Mutations in a minibinder against a PadR family regulator

The target is a PadR family transcriptional regulator from a Candidatus Bathyarchaeota archaeon.

Target sequence: MKKFHNVGVMDGLVRFSVLREIREKFCRSFLDLIIALTLLRSGPITGYRMLTLIYKNFGILVAPSVLYPMLHSMEEKKLIKREKIGKRSGAFYLTDDGRSWVIERLNALTRVLADLERKSRV

Starting binder sequence: DLIRMVERDMERIKGMPLGRQIEILEFLKEMTEEELEDESLSPEERKRIEELLKRVEARIKEVEEELQ

The two are predicted to dock like this:
Amino acid sequence: MKKFHNVGVMDGLVRFSVLREIREKFCRSFLDLIIALTLLRSGPITGYRMLTLIYKNFGILVAPSVLYPMLHSMEEKKLIKREKIGKRSGAFYLTDDGRSWVIERLNALTRVLADLERKSRV
Amino acid sequence: DLIRMVERDMERIKGMPLGRQIEILEFLKEMTEEELEDESLSPEERKRIEELLKRVEARIKEVEEELQ
């Protein structure tokens, strides 16, 4: 009983601060991937909703002046599309190419992390 | 908070080309309009966000005039 209680509290504190640091670095370095992942799980969504979800999931508030150019770039690459909803300019969603693109990158990152873990063993 | 995020970005973009500023300001306007659709806003919150929208719209007009 006490061991279970201590594991939950201690693991939460140490893992949360380290996880937050890594999530922030990951989000800043791979914003396009984070956008695509957000759309894979929650699209179609507006840009405002996307900012909210990224903050919720990664603890980082992406400025609209950073997010909009990235969305525009991904749209030019045909990874995402914009659909008008009502009178507002609209929600973004992944194209089929965008869906394949994000899955391929997730697989590659998993392999890179596995390789790093193996190489750090002595 | 939305208001501080929008105000900070409006200032931050002033170094960008005017056309890019308008594109980002239109995005900020859309975000602000989306927030106003939240039926749970108090009257005080709604008034503050409506005033923000007016400032964003005014900034768009200023930048458009600079392009003329």
């Amino acid at each position: 009983m006490k061991k279970f209680h201590n594991v939950g509290v201690m693991d939460g504190l140490v893992r949360f601060s380290v996880l937050r640091e890594i999530r922030e670095k990951f989000c800043r370095s791979f914003l396009d991937l984070i956008i695509a992942l957000t759309l894979l799980r929650s699209g179609p969504i507006t840009g405002y909703r996307m900012l909210t979800l990224i903050y919720k999931n990664f603890g980082i508030l992406v400025a609209p002046s950073v997010l909009y150019p990235m969305l525009h770039s991904m749209e030019e690459k045909k990874l995402i599309k914009r659909e008008k909803i009502g009178k507002r300019s609209g929600a973004f969603y992944l194209t089929d190419d965008g869906r394949s693109w994000v899955i391929e990158r997730l697989n590659a990152l998993t392999r890179v992390l596995a390789d790093l873990e193996r190489k750090s063993r002595v | 908070d939305l208001i501080r995020m929008v105000e900070r970005d409006m200032e931050r973009i002033k170094g960008m080309p005017l056309g890019r500023q308008i594109e980002i300001l239109e995005f900020l306007k859309e975000m602000t309009e989306e927030e106003l659709e939240d039926e749970s806003l108090s009257p005080e919150e709604r008034k503050r966000i409506e005033e923000l929208l007016k400032r964003v719209e005014a900034r768009i007009k200023e930048v458009e005039e600079e392009l003329q």

All structures and binding outcomes here come from computation, and none is measured.

Design 1 is p.Glu23Arg + p.Glu34Phe, both in the binder's second helix. Glu23 rests against target Tyr68, while Glu34 hydrogen-bonds to target Thr46, touches Tyr48 and forms a salt bridge with Arg88. The pair probably leaves the binder holding the target far less tightly than the parent sequence does, and is dropped. No reliable pose emerges. Phenylalanine cannot make glutamate's polar bonds, though Arg23 may share the blame.

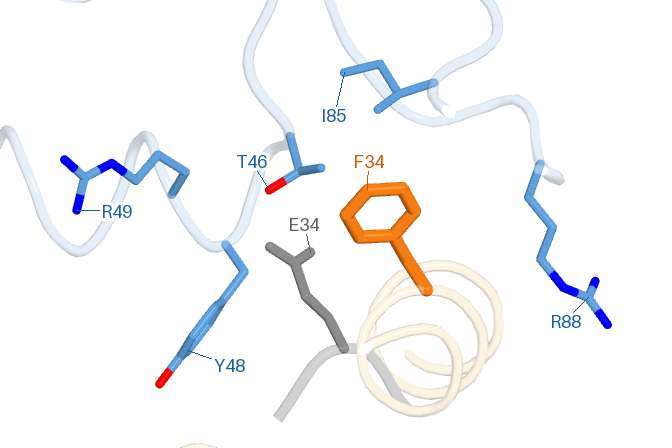
p.Glu34Phe near target Thr46, Tyr48, Arg49 and Arg88, with the old side chain gray, the new one orange and target residues blue. Dashes in these pictures mark polar contacts in a single prediction; a bond that most other predictions lack is treated as absent in the text.

Design 2, p.Ile22Val + p.Thr32Val, changes second-helix residues that have no lasting target contact. The binder is now predicted to bind more readily, and this becomes the parent sequence. Neither valine reaches the target, but binder Phe27 gains contact with target Leu71. Any effect is presumably indirect, through helix packing.

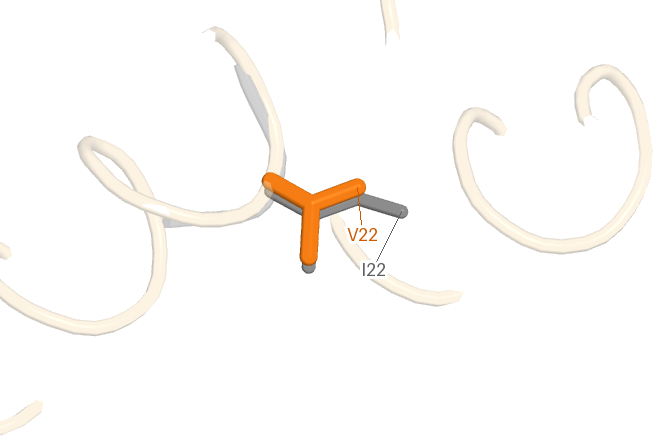
p.Ile22Val, with no target residue near enough to draw.

Design 3 is p.Glu23Val + p.Ile24Thr. Binder Glu23 touches target Tyr68, and Ile24 touches Ser65 and Tyr68. Predicted binding strength is far below that of the parent sequence, which stays. Val23 still meets Tyr68, but Thr24 keeps only Ser65, and binder Phe27 loses Leu71. The smaller, polar threonine may loosen this nonpolar patch.

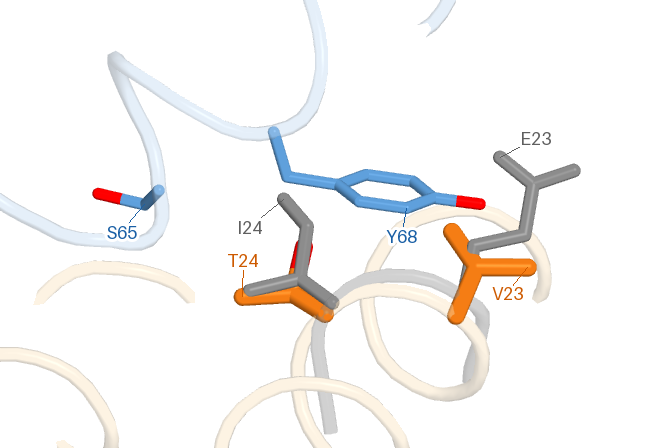
p.Ile24Thr and p.Glu23Val beside target Ser65 and Tyr68.

Design 4 is p.Leu2Ile + p.Ile13His + p.Glu35Phe. In the first helix, Leu2 lies against target Tyr48 and Ile13 grazes Ser65; in the second, Glu35 touches and hydrogen-bonds to Tyr48. Modelled binding trails the parent sequence, so none is kept. Ile2 moves to target Leu61, His13 has no lasting contact, and Phe35 touches Tyr48 without the hydrogen bond. Those losses may outweigh new packing on target Ala63 and Gly47.

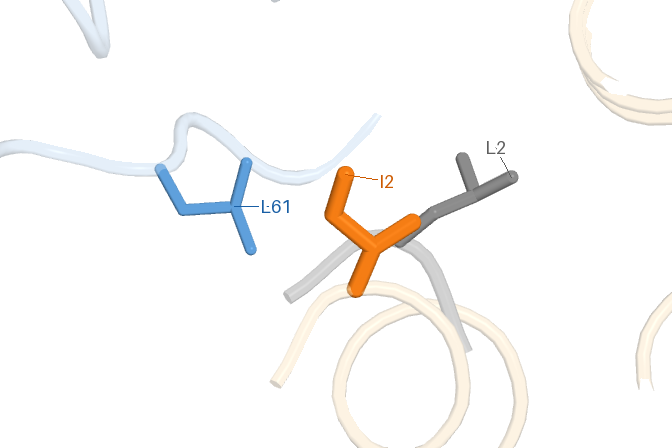
p.Leu2Ile near target Leu61, with the old binder superimposed on the new pose.

Design 5 is p.Phe27Ala + p.Glu30Asn. Binder Phe27 covers target Gly47, Pro64, Leu67, Tyr68 and Leu71, and Glu30 pairs with Arg82 and hydrogen-bonds to Ser89. Checked in silico, this looks like a wash, and the parent sequence stands. The pose shifts: Ala27 keeps Pro64 and Tyr68, and Asn30 meets Tyr48. Binder Arg12 now hydrogen-bonds to target Ser65 and binder Arg20 reaches His72, which perhaps compensates for the lost ring.

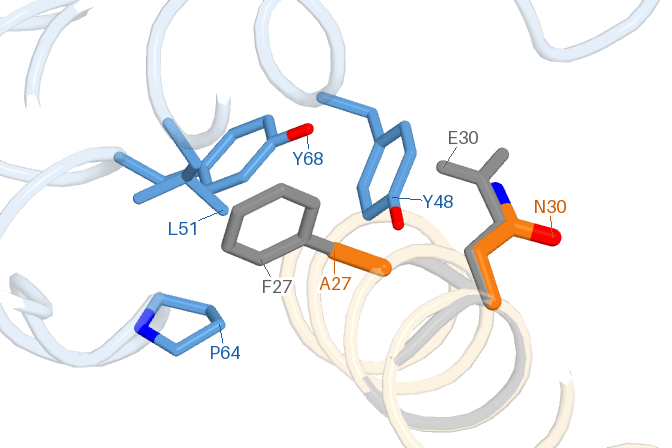
p.Phe27Ala and p.Glu30Asn among target Tyr48, Leu51, Pro64 and Tyr68, with the old binder superimposed on the new pose.

Design 6, p.Glu23Arg + p.Ile24Leu, returns to the binder residues lying against target Tyr68 and, for Ile24, Ser65. Here the mutations lower predicted binding and are discarded. Arg23 only brushes Tyr68. Leu24 adds target Pro69, but binder Phe27 loses Leu67 and Leu71, suggesting that the reshaped neighbors unseat its ring.

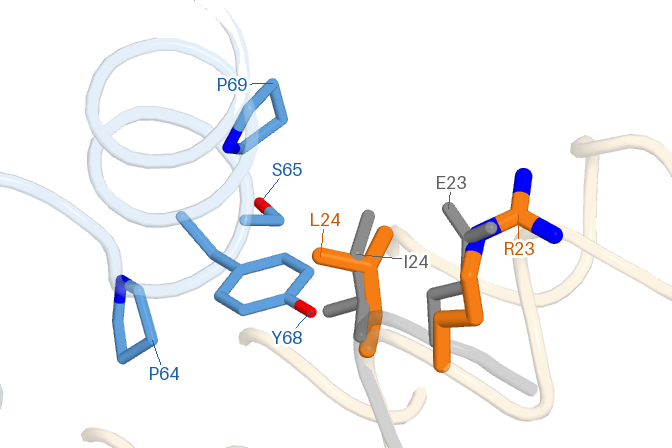
p.Ile24Leu and p.Glu23Arg by target Pro64, Ser65, Tyr68 and Pro69.

Design 7 is p.Met5Ile + p.Glu23Pro. Binder Met5 sits against target Leu51, Leu61 and Pro64, and Glu23 against Tyr68. The pair is expected to leave the binder holding on more tightly, and both enter the parent sequence. Ile5 keeps Leu61 and Pro64, Pro23 keeps Tyr68, and binder Ile24 loses Tyr68. The contacts do not explain the gain, although stiffer nonpolar side chains may suit these surfaces.

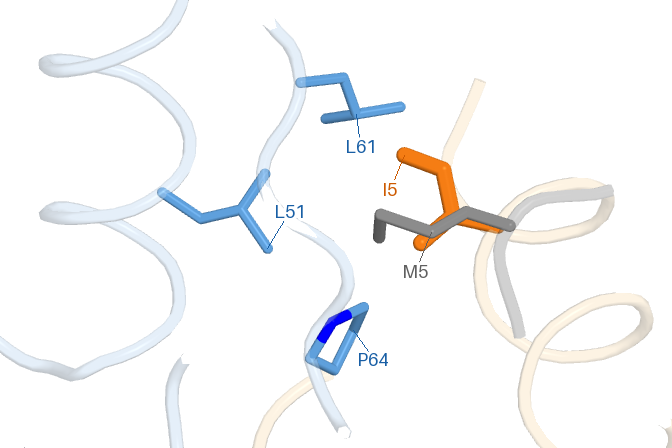
p.Met5Ile facing target Leu51, Leu61 and Pro64.

Design 8 is p.Asp9Thr + p.Phe27Ala. Binder Asp9, in the first helix, touches target Pro64 and hydrogen-bonds to the backbone and side chain of Ser65; Phe27 spans its patch around Tyr68. The binder is now predicted to bind far less readily, and the pair is dropped. No dependable pose forms. Since Ala27 is tolerated in design 5, suspicion falls on losing Asp9, though the accompanying residues differ.

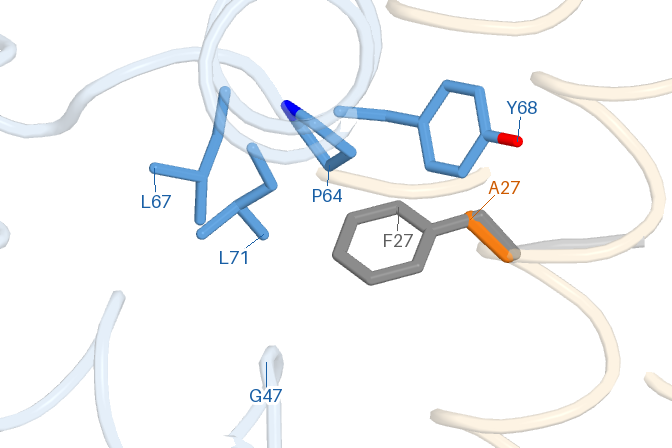
p.Phe27Ala superimposed on the earlier pose, with target Gly47, Pro64, Leu67, Tyr68 and Leu71.

Design 9 is p.Ile5Val + p.Glu33Met + p.Glu37Lys. Binder Ile5 touches target Leu61 and Pro64, while Glu33 and Glu37 form salt bridges with Arg88. Computed binding strength is much lower, so the parent sequence remains. Val5 loses Pro64, Met33 merely leans on Arg88, and Lys37 has no lasting contact. Binder Glu34 also loses its hydrogen bond to Thr46. Stripping negative charge from beside an arginine is a plausible cause, as is the shorter valine.

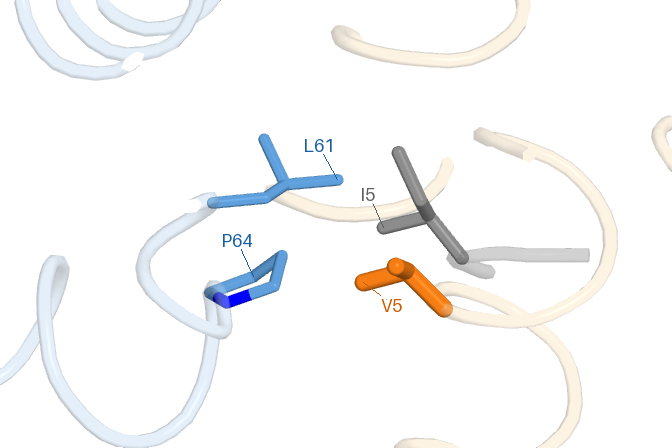
p.Ile5Val beside target Leu61 and Pro64.

Design 10 is p.Arg12Lys + p.Glu34Leu. Binder Arg12 skims target Ala63 and Ser65; Glu34 hydrogen-bonds to Thr46 and touches Tyr48 and Arg88. Predicted binding falls far behind the parent sequence, and neither is retained. Lys12 gains a hydrogen bond to Ser65, but Leu34 only rests on Thr46. Together with design 1, this suggests that position 34 needs its polar carboxylate.

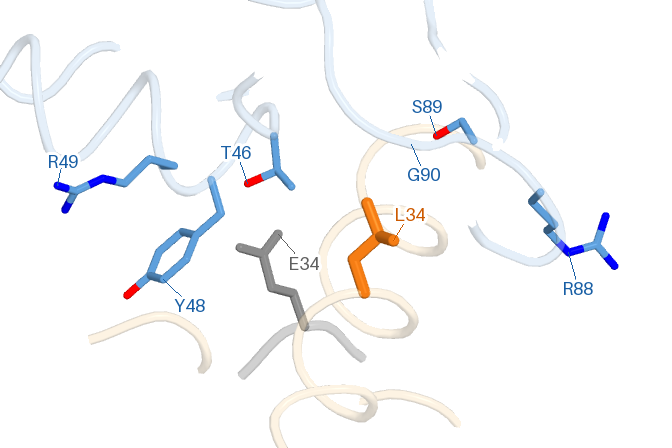
p.Glu34Leu near target Thr46, Tyr48, Arg49, Arg88 and Ser89.

Design 11, p.Gly19Glu + p.Ala58Arg, alters residues in the binder's second and third helices that make no lasting target contact. In silico it looks about even with the parent sequence, which is kept. The new side chains also stay clear of the target, probably explaining why their charges are tolerated.

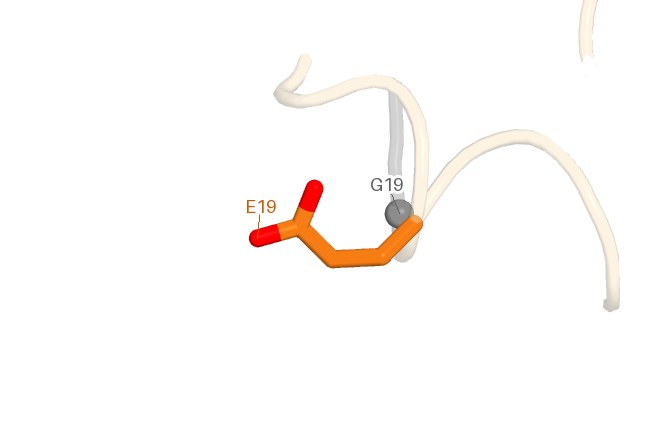
p.Gly19Glu, with no target residue within drawing range.

Design 12 is p.Leu2Ala + p.Ile5Val + p.Phe27Tyr. Binder Leu2 touches target Tyr48, Ile5 touches Leu61 and Pro64, and Phe27 fills the patch around Tyr68. Here predicted binding drops sharply, and the set is discarded. The model finds no convincing pose. Trimming the first helix's nonpolar side chains could be responsible, as could adding a hydroxyl to a closely packed ring.

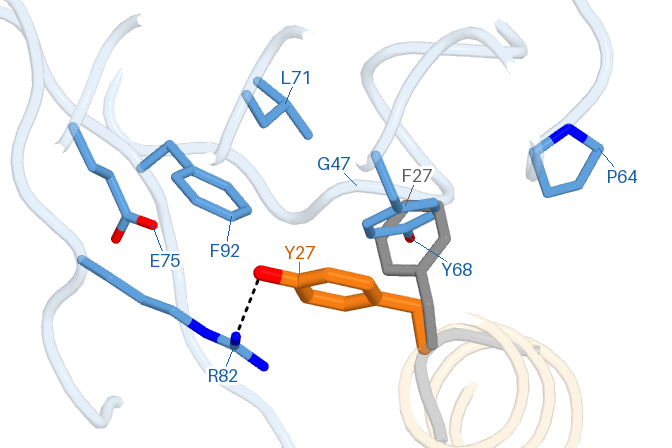
p.Phe27Tyr among target residues including Gly47, Pro64, Tyr68, Leu71 and Glu75.

Design 13 is p.Leu28Phe + p.Met31His. Both second-helix residues contact target Pro64, and Met31 also reaches Tyr48 and Leu51. The pair probably leaves the binder far less tightly bound in the model, and is not carried forward. No reliable pose appears. Rigid rings may crowd Pro64, and histidine is a polar substitute for flexible, greasy methionine.

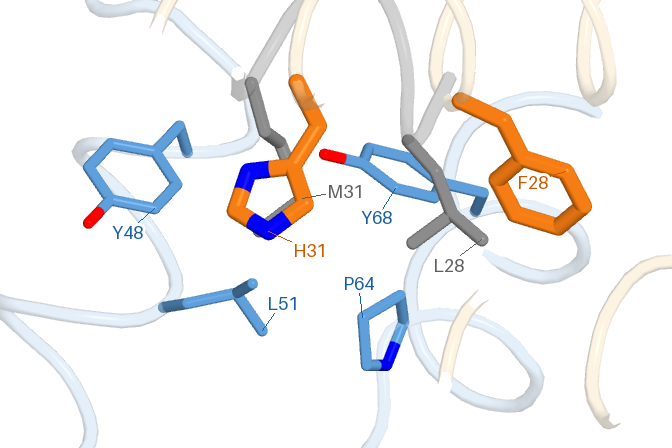
p.Met31His and p.Leu28Phe near target Tyr48, Leu51, Pro64 and Tyr68.

Design 14 is p.Asp9Tyr + p.Pro23Val + p.Glu35Phe. Binder Asp9 hydrogen-bonds to target Ser65, Pro23 touches Tyr68, and Glu35 hydrogen-bonds to Tyr48. The binder is now expected to bind much less readily, so the parent sequence holds. The pose is unresolved. Aromatic rings likely cannot reproduce the carboxylates' bonds, and Val23 also features in the poorly faring design 3.

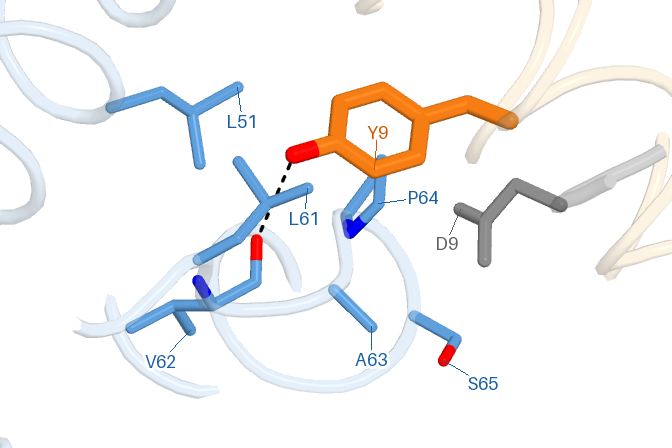
p.Asp9Tyr beside target Leu51, Leu61, Ala63, Pro64 and Ser65.

Design 15 is p.Asp9Glu + p.Phe27Met, at the binder residues that grip target Ser65 and cover the Tyr68 patch, respectively. Predicted binding strength is far beneath that of the parent sequence, and both are dropped. Again no trustworthy pose results. Glutamate keeps the charge but may be too long for the Ser65 bonds; the methionine's share is unknown.

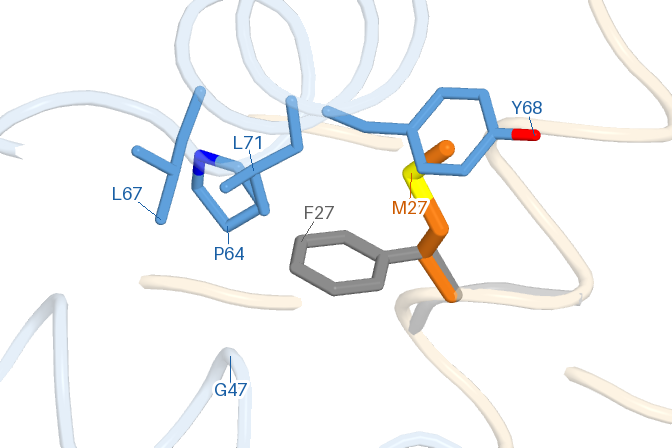
p.Phe27Met superimposed on the earlier pose, with target Gly47, Pro64, Leu67, Tyr68 and Leu71.

Design 16 is p.Asp1Gly + p.Leu28His + p.Lys61Arg. Binder Leu28 touches target Pro64, whereas terminal Asp1 and third-helix Lys61 have no lasting contact. Modelled binding surpasses the parent sequence, which this variant replaces. His28 still meets Pro64, Gly1 and Arg61 stay off the target, and binder Phe27 loses Leu71. These contacts leave the gain unexplained.

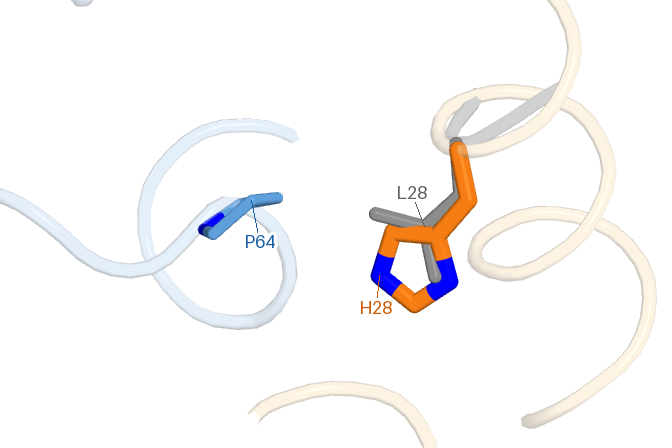
p.Leu28His against target Pro64.

Design 17, p.Ile5Met + p.Pro23Glu + p.His28Leu, restores starting residues where the binder touches target Leu61, Pro64 and Tyr68. Checked in silico, it looks like a large downgrade and is dropped. Contacts actually broaden: binder Met5 and Met31 regain target Leu51, and Ile24 regains Tyr68. Ile5, Pro23 and His28 thus appear valuable as a group, for reasons the contacts do not show.

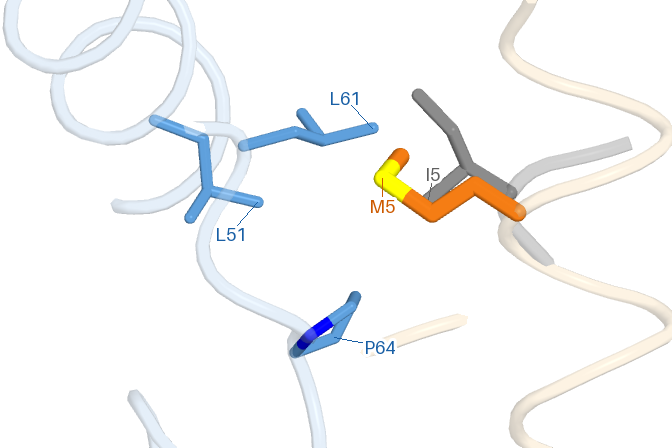
p.Ile5Met facing target Leu51, Leu61 and Pro64.

The best overall is design 16, with a confidently modelled interface and predicted binding far above the start. It carries p.Asp1Gly + p.Met5Ile + p.Ile22Val + p.Glu23Pro + p.Leu28His + p.Thr32Val + p.Lys61Arg.

Final binder sequence: GLIRIVERDMERIKGMPLGRQVPILEFHKEMVEEELEDESLSPEERKRIEELLKRVEARIREVEEELQ

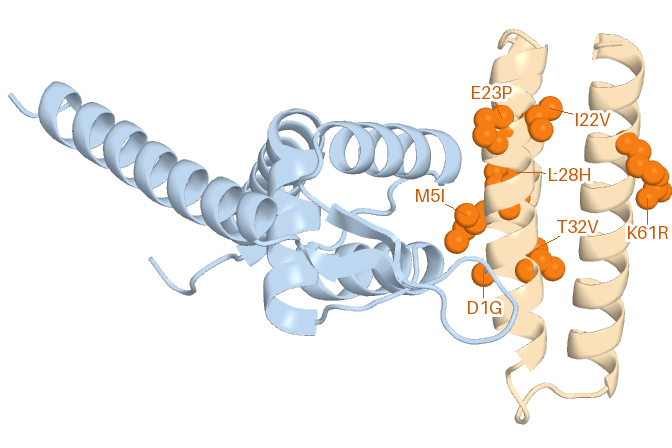
The final complex, with the target pale blue, the binder pale orange and side chains that differ from the start as orange spheres.

The predictions favor a mostly nonpolar binder face over target Tyr48, Leu61, Pro64 and Tyr68, formed by Leu2, Ile5, Pro23, Ile24, Phe27, His28 and Met31. The Phe27 ring proves dispensable only with Asn30 and a shifted pose. Around this face they favor acidic binder residues: short Asp9 for target Ser65, Glu34 for Thr46, Glu35 for Tyr48, and Glu33 and Glu37 near Arg88.

They disfavor replacing those carboxylates, shrinking position 5 to valine, placing arginine or valine at 23, and pairing Phe28 with His31. Every mutation is tested in company, so these single-residue preferences remain inferences, and broader contact alone does not signal better predicted binding.